# Mutating an antibody against a Larkinella HEPN domain-containing protein

The target is a HEPN domain-containing protein from Larkinella, possibly a single domain of it: MFESIRSYFRLNRLAKAIYEAQQNQYPTFVQAAQACHKLIRKTRKDYSIVKHQQDEVYWVVRAKSAKALAQEGHTIL

The starting antibody Fv, with VH and VL each numbered sequentially: VH: EVQLQQSGAELVRPGASVKLSCTASGFTITNKYMHWVKQRPEQGLEWIGRIYAGNGKTEYDPSFQGKATITADTSSNTAYLELSSLTSEDTAVYYCTRLEVKPNNYKMYWGQGTSVTVSS VL: DIQMTQSPASLSASVGETVTITCRASGNIFKQLAWYQQKQGKSPQLLVYNANKLADGVPSRFSGSGSGTQYSLKINSLQPEDFGSYYCQHGLLIPPWTFGGGTKLEVK

Predicted starting complex, target first:
Amino acid sequence: MFESIRSYFRLNRLAKAIYEAQQNQYPTFVQAAQACHKLIRKTRKDYSIVKHQQDEVYWVVRAKSAKALAQEGHTIL
Amino acid sequence: EVQLQQSGAELVRPGASVKLSCTASGFTITNKYMHWVKQRPEQGLEWIGRIYAGNGKTEYDPSFQGKATITADTSSNTAYLELSSLTSEDTAVYYCTRLEVKPNNYKMYWGQGTSVTVSS
Amino acid sequence: DIQMTQSPASLSASVGETVTITCRASGNIFKQLAWYQQKQGKSPQLLVYNANKLADGVPSRFSGSGSGTQYSLKINSLQPEDFGSYYCQHGLLIPPWTFGGGTKLEVK
């Protein structure tokens, strides 16, 4: 029971992280870095760049989302 | 051009095993997840599982644990699906597929499917 | 685990009509929903991802919508090539993949 409940919350966090990532997708690291800088300046919040584990796509997301994505196998840059 | 070429149709007896193949061209499977999907006649789609070909890491739907074994051979650029202890419920078309993630442009590539018929 | 309930199971329509197919998820899936078309004897093809984004090459008469637990695929002005089966799917980037039961769209 506790393992099923923990799995549910982990998958829920991953779904939220993917949804956030999908709003901030870039084809190159340079573009992601520029967007990340702009988001930090605009919002005054921490953002990370995450590379998709398979394909050349770079996501700019909040730190909690980056952790969830890394647990799925994506790479925090 | 990306293509996934699957092995030919199989007619097998209950209790036997079968191993299906899916060979990729136009990309290298090493750093990719390769997925397998089942479709029984006149029925819907069921996800079987996936493999990350470079390290052999697999994930299965719970209903296919013990039934399906997914492997890959990066030197032949081929993913495999082995089905054990076959029953009539395993009679289906089996697809391999890959999701390519691009910024705001996702693409799916599907093999042509392999028909497996389990008959006594 | 998320379950997908797709309706209707079958649908008859004429060329030129507009149809809507729905999927309900057992919990919030944060727009992690895809739609597929499968013509008889063919592999499935991706139509929509992220609830409302058209895959490359998909005609604009197709549209996806929804959020939370309720999602829809709308096909405006049906064409002869649109008849076949349609499936919704959760978890494209977050396996396990969970498919709806499908909708068979037949010509009236």

Every structure here, and every gain, loss or lack of change, is a computational estimate rather than a measurement.

1. What happens when VH arginine 50 goes to threonine and VH tyrosine 106 to glycine? In the starting design, our first baseline, Arg50 forms a salt bridge with target Glu72, and Tyr106 hydrogen-bonds to target Gln22. Result: The pair is predicted to destabilize the complex severely, and the candidate cannot be placed reliably on the target. Threonine has no charge and glycine no side chain, so both interactions are probably lost, though their shares of the damage are unknown.

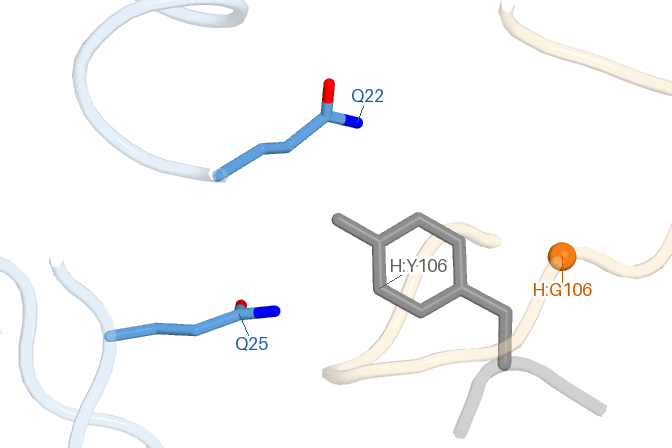
VH tyrosine 106 to glycine beside target Gln22 and Gln25, with the old side chain gray, the new residue orange and the target blue. Here and below, any dashes link polar atoms that lie close in one sampled model; the text follows the consensus of the predictions, so the two can differ.

2. How does the complex respond to VH proline 103 to arginine with VL leucine 93 to proline? Pro103 nestles against target Gln25, Tyr26, Pro27 and Val57, while Leu93 rests on target Ile18. Result: The modelled interface deteriorates sharply, leaving no dependable binding geometry. A long, charged arginine may fit poorly where a compact ring sat, and a new proline could distort the VL loop. Either might be responsible.

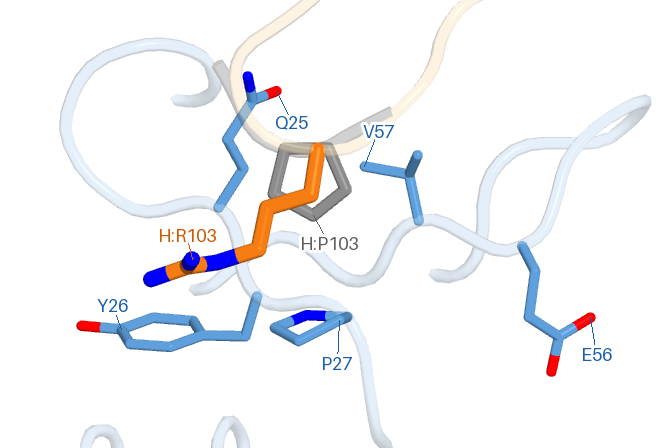
VH proline 103 to arginine, with target Gln25, Tyr26, Pro27, Glu56 and Val57.

3. What does VH asparagine 104 to aspartate do? Asn104, in CDR-H3, only grazes target Gln25. Result: This single mutation is predicted to destabilize the complex greatly, and the antibody's position becomes uncertain. So slight a contact does not explain the loss. Since the two side chains are nearly the same shape, the added negative charge is the natural suspect.

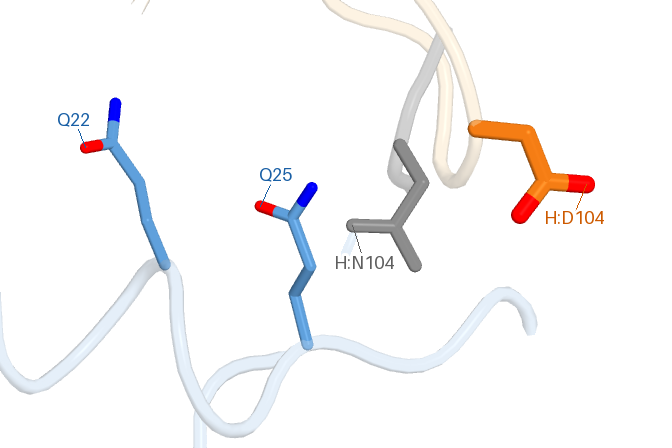
VH asparagine 104 to aspartate, near target Gln22 and Gln25.

4. What about VH proline 103 to glutamine together with VH asparagine 104 to valine? The proline lies against target residues 25 to 27 and Val57, and the asparagine brushes target Gln25. Result: The modelled interface deteriorates. Gln103 keeps target Tyr26 and Pro27 and makes a backbone hydrogen bond with Gln25, but loses Val57, while Val104 has no lasting contact. New hydrogen bonds from VH Lys32 to the target Gln54 backbone and from VH Tyr106 to target Gln25 do not compensate. Proline's fit and rigidity may be missed, although the valine could also contribute.

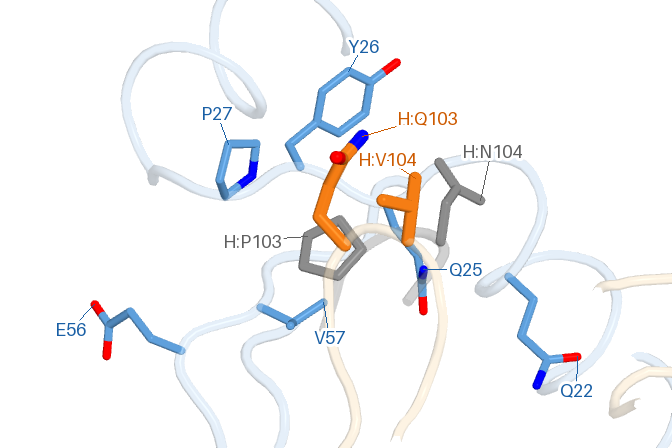
VH proline 103 to glutamine and asparagine 104 to valine, with target Gln22, Gln25, Tyr26, Pro27, Glu56 and Val57.

5. Where do VH tyrosine 33 to phenylalanine and VH arginine 98 to valine lead? Tyr33 leans on target Gln53 and Gln54, with a backbone hydrogen bond to the latter, and Arg98 forms a salt bridge with target Asp55. Result: A large destabilization is predicted, with no trustworthy arrangement of the complex. Phenylalanine preserves the ring, whereas valine cannot pair with aspartate. That points toward the salt bridge, but the missing hydroxyl is not tested separately.

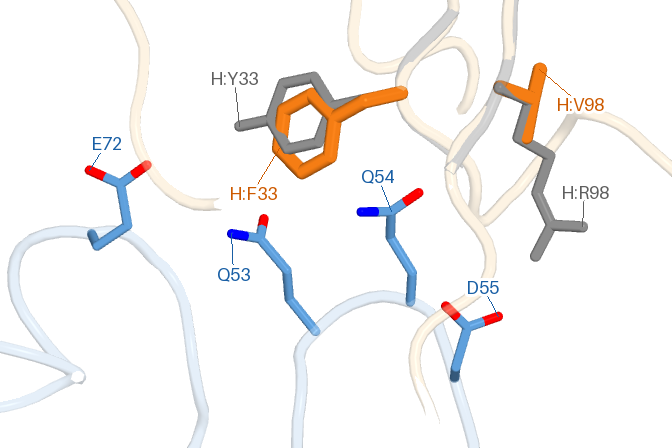
VH tyrosine 33 to phenylalanine and arginine 98 to valine, overlaid on the earlier design's pose, with target Gln53, Gln54, Asp55 and Glu72.

6. What is the effect of VH leucine 99 to glutamine? Leu99 makes only marginal contact with target Gln54 and Asp55. Result: The mutation is predicted to destabilize the complex. Gln99 is just as peripheral, and VH Tyr106 gains a hydrogen bond to target Gln25, so the contacts offer no explanation. Perhaps the nonpolar leucine helps support CDR-H3 from within.

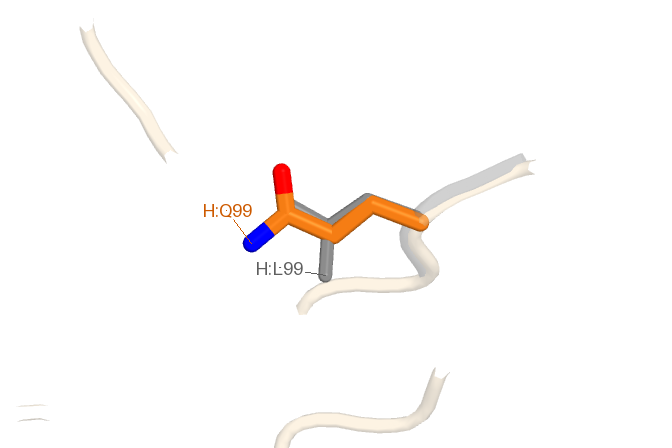
VH leucine 99 to glutamine, with no target residue near enough to be drawn.

7. How do VH valine 101 to arginine and VL isoleucine 94 to methionine fare? Val101 sits against target His52 and Val57 and makes a backbone hydrogen bond with Asp55. Ile94 covers Leu14, Ala15 and Ile18 on a target helix. Result: The modelled interface deteriorates badly, and no convincing bound structure emerges. Both mutations put longer, more flexible side chains at packing sites. Arginine also brings a charge, making it the likelier, though unproven, cause.

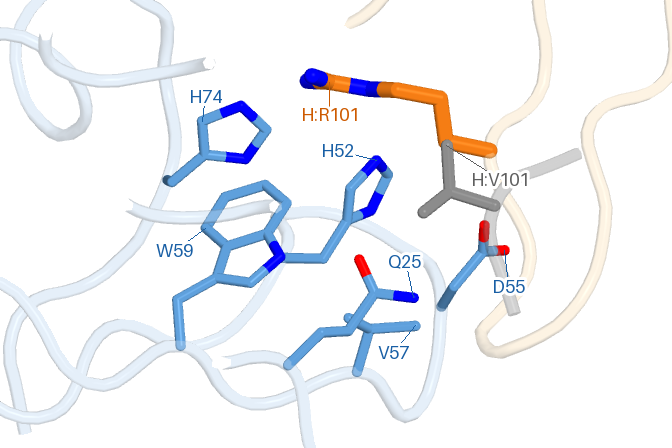
VH valine 101 to arginine, among target Gln25, His52, Asp55, Val57, Trp59 and His74.

8. What follows from VH arginine 50 to tyrosine plus VL phenylalanine 30 to histidine? Arg50 pairs with target Glu72, and Phe30 lies across target Asn12, Ala15 and Lys16. Result: These mutations are predicted to destabilize the complex heavily, leaving the binding orientation unresolved. Tyrosine cannot supply the salt bridge, and histidine is a smaller, more polar cover for the helix. Both Arg50 replacements fare poorly, but each comes with a second mutation.

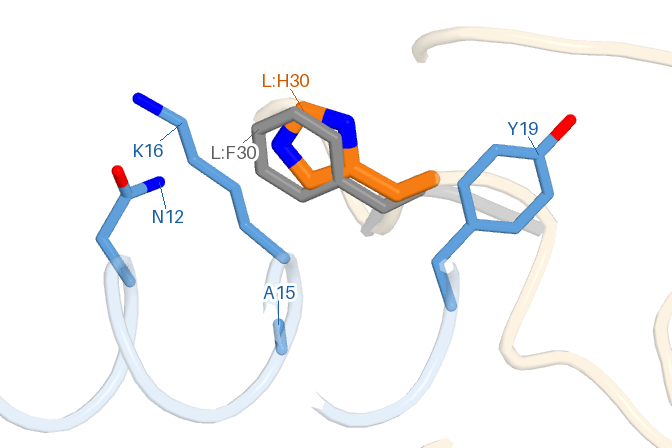
VL phenylalanine 30 to histidine, overlaid on the earlier design's pose, with target Asn12, Ala15, Lys16 and Tyr19.

9. What comes of VL lysine 31 to asparagine and VL proline 95 to tyrosine? Lys31 rests against target Tyr19, while Pro95 has no consistent target contact. Result: The modelled interface improves, and this candidate becomes the baseline. Asn31 still meets Tyr19, and Tyr95 just reaches target Arg10, Leu11 and Glu72. VH Leu99 gains a backbone hydrogen bond with target Gln54 as VH Tyr33 loses its packing there, and VH Glu100 is no longer close to the like-charged target Asp55. The extra reach may help, as may removing a positive charge near target Lys16, but the two cannot be separated.

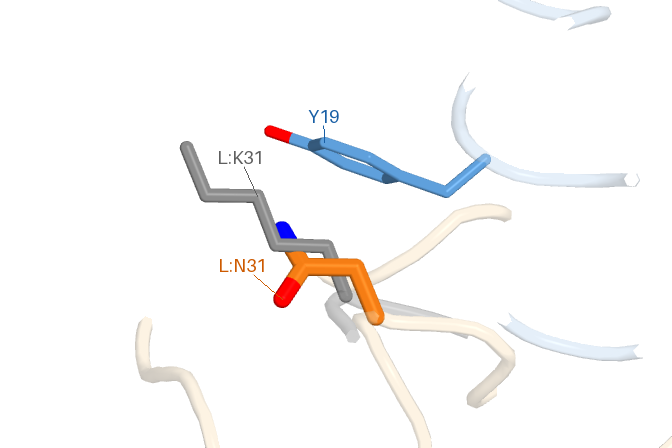
VL lysine 31 to asparagine, next to target Tyr19.

10. What happens with VH asparagine 104 to glycine? In the current baseline, Asn104 hydrogen-bonds to target Gln25. Result: The modelled interface is essentially unchanged in quality, so the baseline stays. Gly104 only skims Gln25. VH Arg50 gains a hydrogen bond to target Gln53, while VH Glu59 comes close to the like-charged target Glu72. The asparagine side chain appears dispensable, which suggests that aspartate's trouble lies in what it adds.

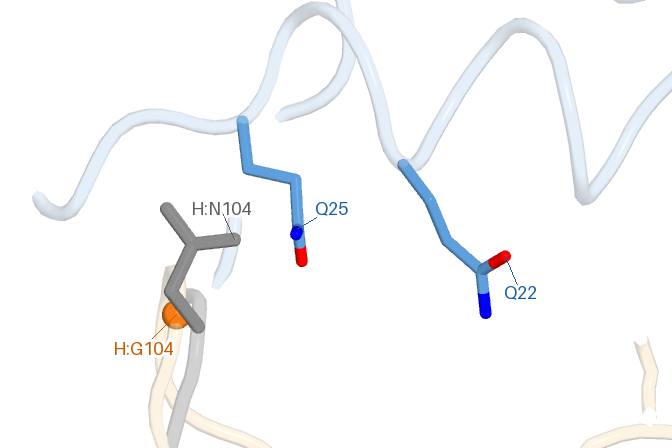
VH asparagine 104 to glycine, near target Gln22 and Gln25.

11. What does VL leucine 93 to alanine change? Leu93, in CDR-L3, presses against target Ile18. Result: The mutation is predicted to destabilize the complex. Ala93 still touches Ile18, but VH Asn104 loses its hydrogen bond to target Gln25. A lone methyl group probably buries less of this hydrophobic spot than leucine does.

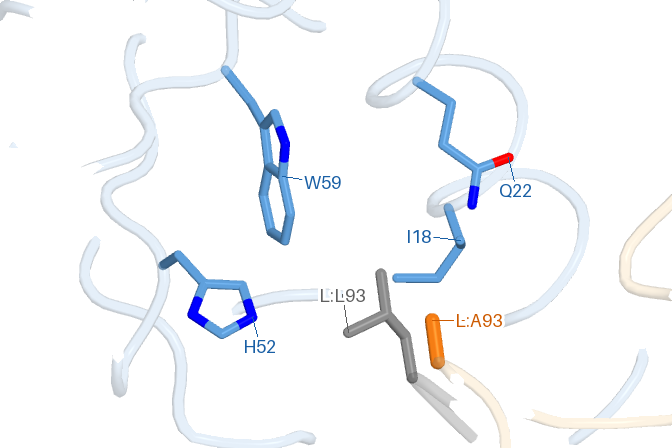
VL leucine 93 to alanine, with target Ile18, Gln22, His52 and Trp59.

12. And VL isoleucine 94 to leucine? Ile94 now contacts target Leu11, Leu14 and Ala15. Result: The swap is predicted to stabilize the complex and is carried into a new baseline. Leu94 keeps those contacts and adds target Ile18. VH Tyr33 also regains its packing against target Gln54, while VH Leu99 loses its backbone bond there. The two side chains are isomers, so the gain probably comes from shape, with leucine's more distant branch fitting the helix better.

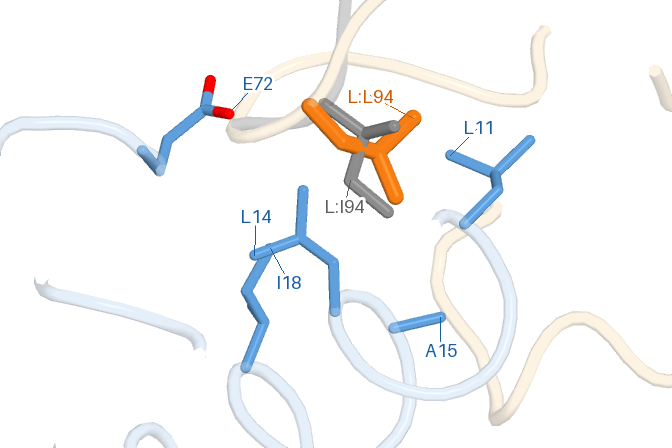
VL isoleucine 94 to leucine, with target Leu11, Leu14, Ala15, Ile18 and Glu72.

13. How does VL glutamine 32 to leucine play out? Gln32 touches target Ala15 and Ile18 and hydrogen-bonds to target Gln22. Result: The modelled interface deteriorates. Leu32 retains the nonpolar contacts but cannot make the hydrogen bond. VL Asn50 stops packing against target Gln22 and VL Leu94 against target Ala15, although VL Leu93 reaches target Gln22 and VH Tyr106 bonds to target Gln25. Glutamine likely suits this border because its stem can pack while its tip satisfies a polar partner.

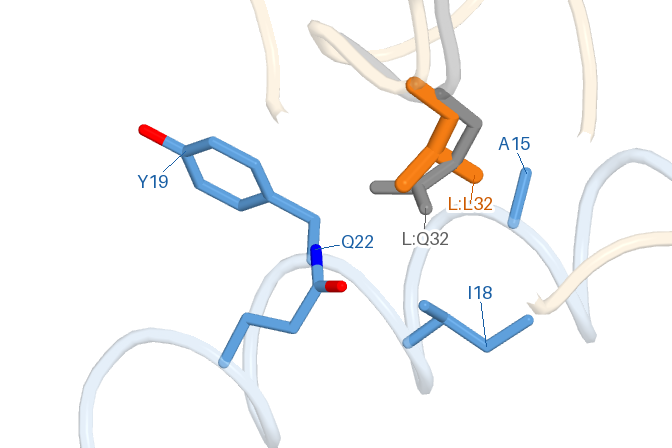
VL glutamine 32 to leucine, with target Ala15, Ile18, Tyr19 and Gln22.

14. What is the effect of VH tyrosine 106 to alanine? Tyr106 hydrogen-bonds to target Gln22. Result: Destabilization of the complex is predicted. Ala106 makes no sustained contact with the target. VL Leu93 picks up target Gln22, and a VH Leu99 backbone bond replaces VH Tyr33's packing at target Gln54. A small nonpolar group may be a poor match for these polar surroundings, though the contacts do not settle the cause.

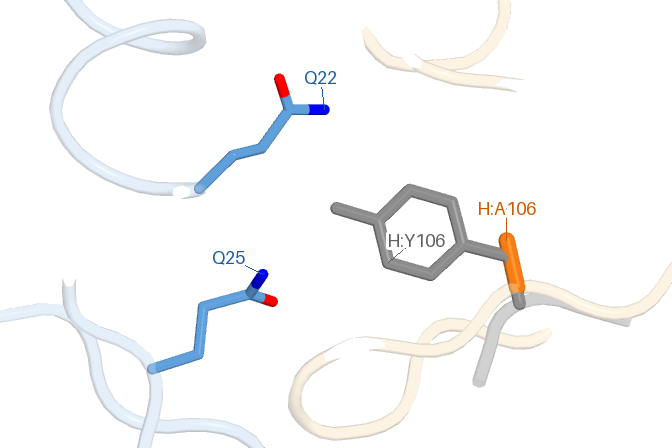
VH tyrosine 106 to alanine, beside target Gln22 and Gln25.

15. What about VL leucine 94 to glycine with VL tyrosine 95 to proline? Leu94 covers target Leu11, Leu14, Ala15 and Ile18, and Tyr95 lightly touches target Arg10, Leu11 and Glu72. Result: The modelled interface deteriorates. Both new residues make only glancing contacts. VH Tyr33 gains a hydrogen bond to target Gln53 but stops packing against Gln54, where VH Leu99 forms a backbone bond. Uncovering the hydrophobic helix face is a plausible cause, though restoring the original proline may also cost something.

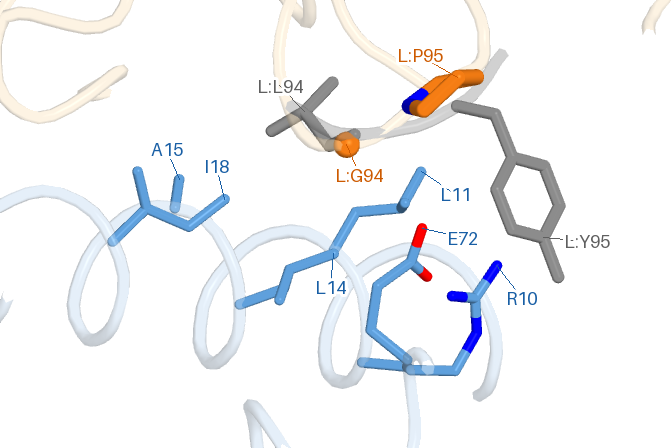
VL leucine 94 to glycine and tyrosine 95 to proline, with target Arg10, Leu11, Leu14, Ala15, Ile18 and Glu72.

16. How does VH tyrosine 106 to serine compare? Again, the tyrosine's contact is its hydrogen bond to target Gln22. Result: The predicted effect on the complex is about neutral, and the baseline keeps tyrosine. Ser106 has no steady partner on the target, but VH Pro103 gains a backbone hydrogen bond with target Gln25 and VL Leu93 reaches target Trp59. Tyrosine's bond therefore seems replaceable. Serine may do better than alanine through its polarity or these nearby adjustments.

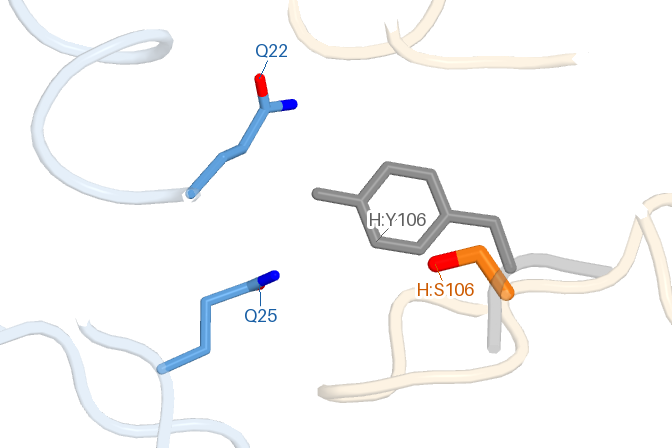
VH tyrosine 106 to serine, beside target Gln22 and Gln25.

17. What do VH glutamate 100 to arginine and VH valine 101 to isoleucine do together? In this baseline, Glu100 again lies near the like-charged target Asp55. Val101 contacts target His52 and Val57 and makes a backbone hydrogen bond with Asp55. Result: The pair is predicted to stabilize the complex and joins the baseline. Arg100 only brushes Asp55, with no salt bridge, while Ile101 keeps valine's interactions and also packs against Asp55. Relief of charge repulsion and a fuller fit are both plausible, and neither mutation is tested alone.

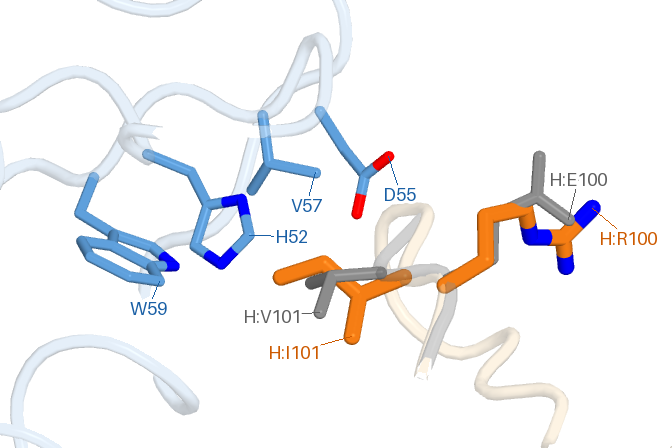
VH glutamate 100 to arginine and valine 101 to isoleucine, with target His52, Asp55, Val57 and Trp59.

Candidate 17 is the best design overall, with a confidently modelled interface that is far better than the starting one. It carries VH Arg100 and Ile101, and VL Asn31, Leu94 and Tyr95.

Its sequence is: VH: EVQLQQSGAELVRPGASVKLSCTASGFTITNKYMHWVKQRPEQGLEWIGRIYAGNGKTEYDPSFQGKATITADTSSNTAYLELSSLTSEDTAVYYCTRLRIKPNNYKMYWGQGTSVTVSS VL: DIQMTQSPASLSASVGETVTITCRASGNIFNQLAWYQQKQGKSPQLLVYNANKLADGVPSRFSGSGSGTQYSLKINSLQPEDFGSYYCQHGLLLYPWTFGGGTKLEVK

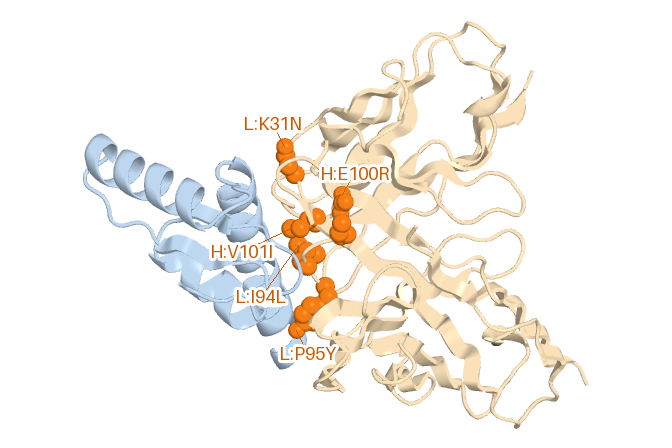
The final complex, with the target pale blue, the antibody pale orange and side chains that differ from the start as orange spheres.

So what does this target want? Along its helix at Leu11, Leu14, Ala15 and Ile18, the predictions favor substantial nonpolar side chains, specifically leucines at VL 93 and 94. The best design flanks these with aromatic rings: VL Phe30 reaches target Tyr19, and VL Tyr95 meets target Arg10 and Glu72. Target Gln22 is best served by polar partners, notably VL Gln32 alongside VL Asn50.

Around the target's loops, the predictions favor compact packing from VH Pro103 and Ile101, with VH Tyr33 and Tyr52 beside target Gln53 and Gln54. They also favor keeping VH Arg98 and Arg50 opposite target Asp55 and Glu72, and having no acid at VH 100, although evidence for these choices comes from paired mutations or contacts alone. VH 104 tolerates glycine and VH 106 tolerates serine.

The changes to avoid, as modelled, are aspartate at VH 104, glutamine at VH 99, alanine at VH 106, leucine at VL 32 and shrinking the VL leucines. Arginine at the packing positions VH 101 and 103 also looks risky.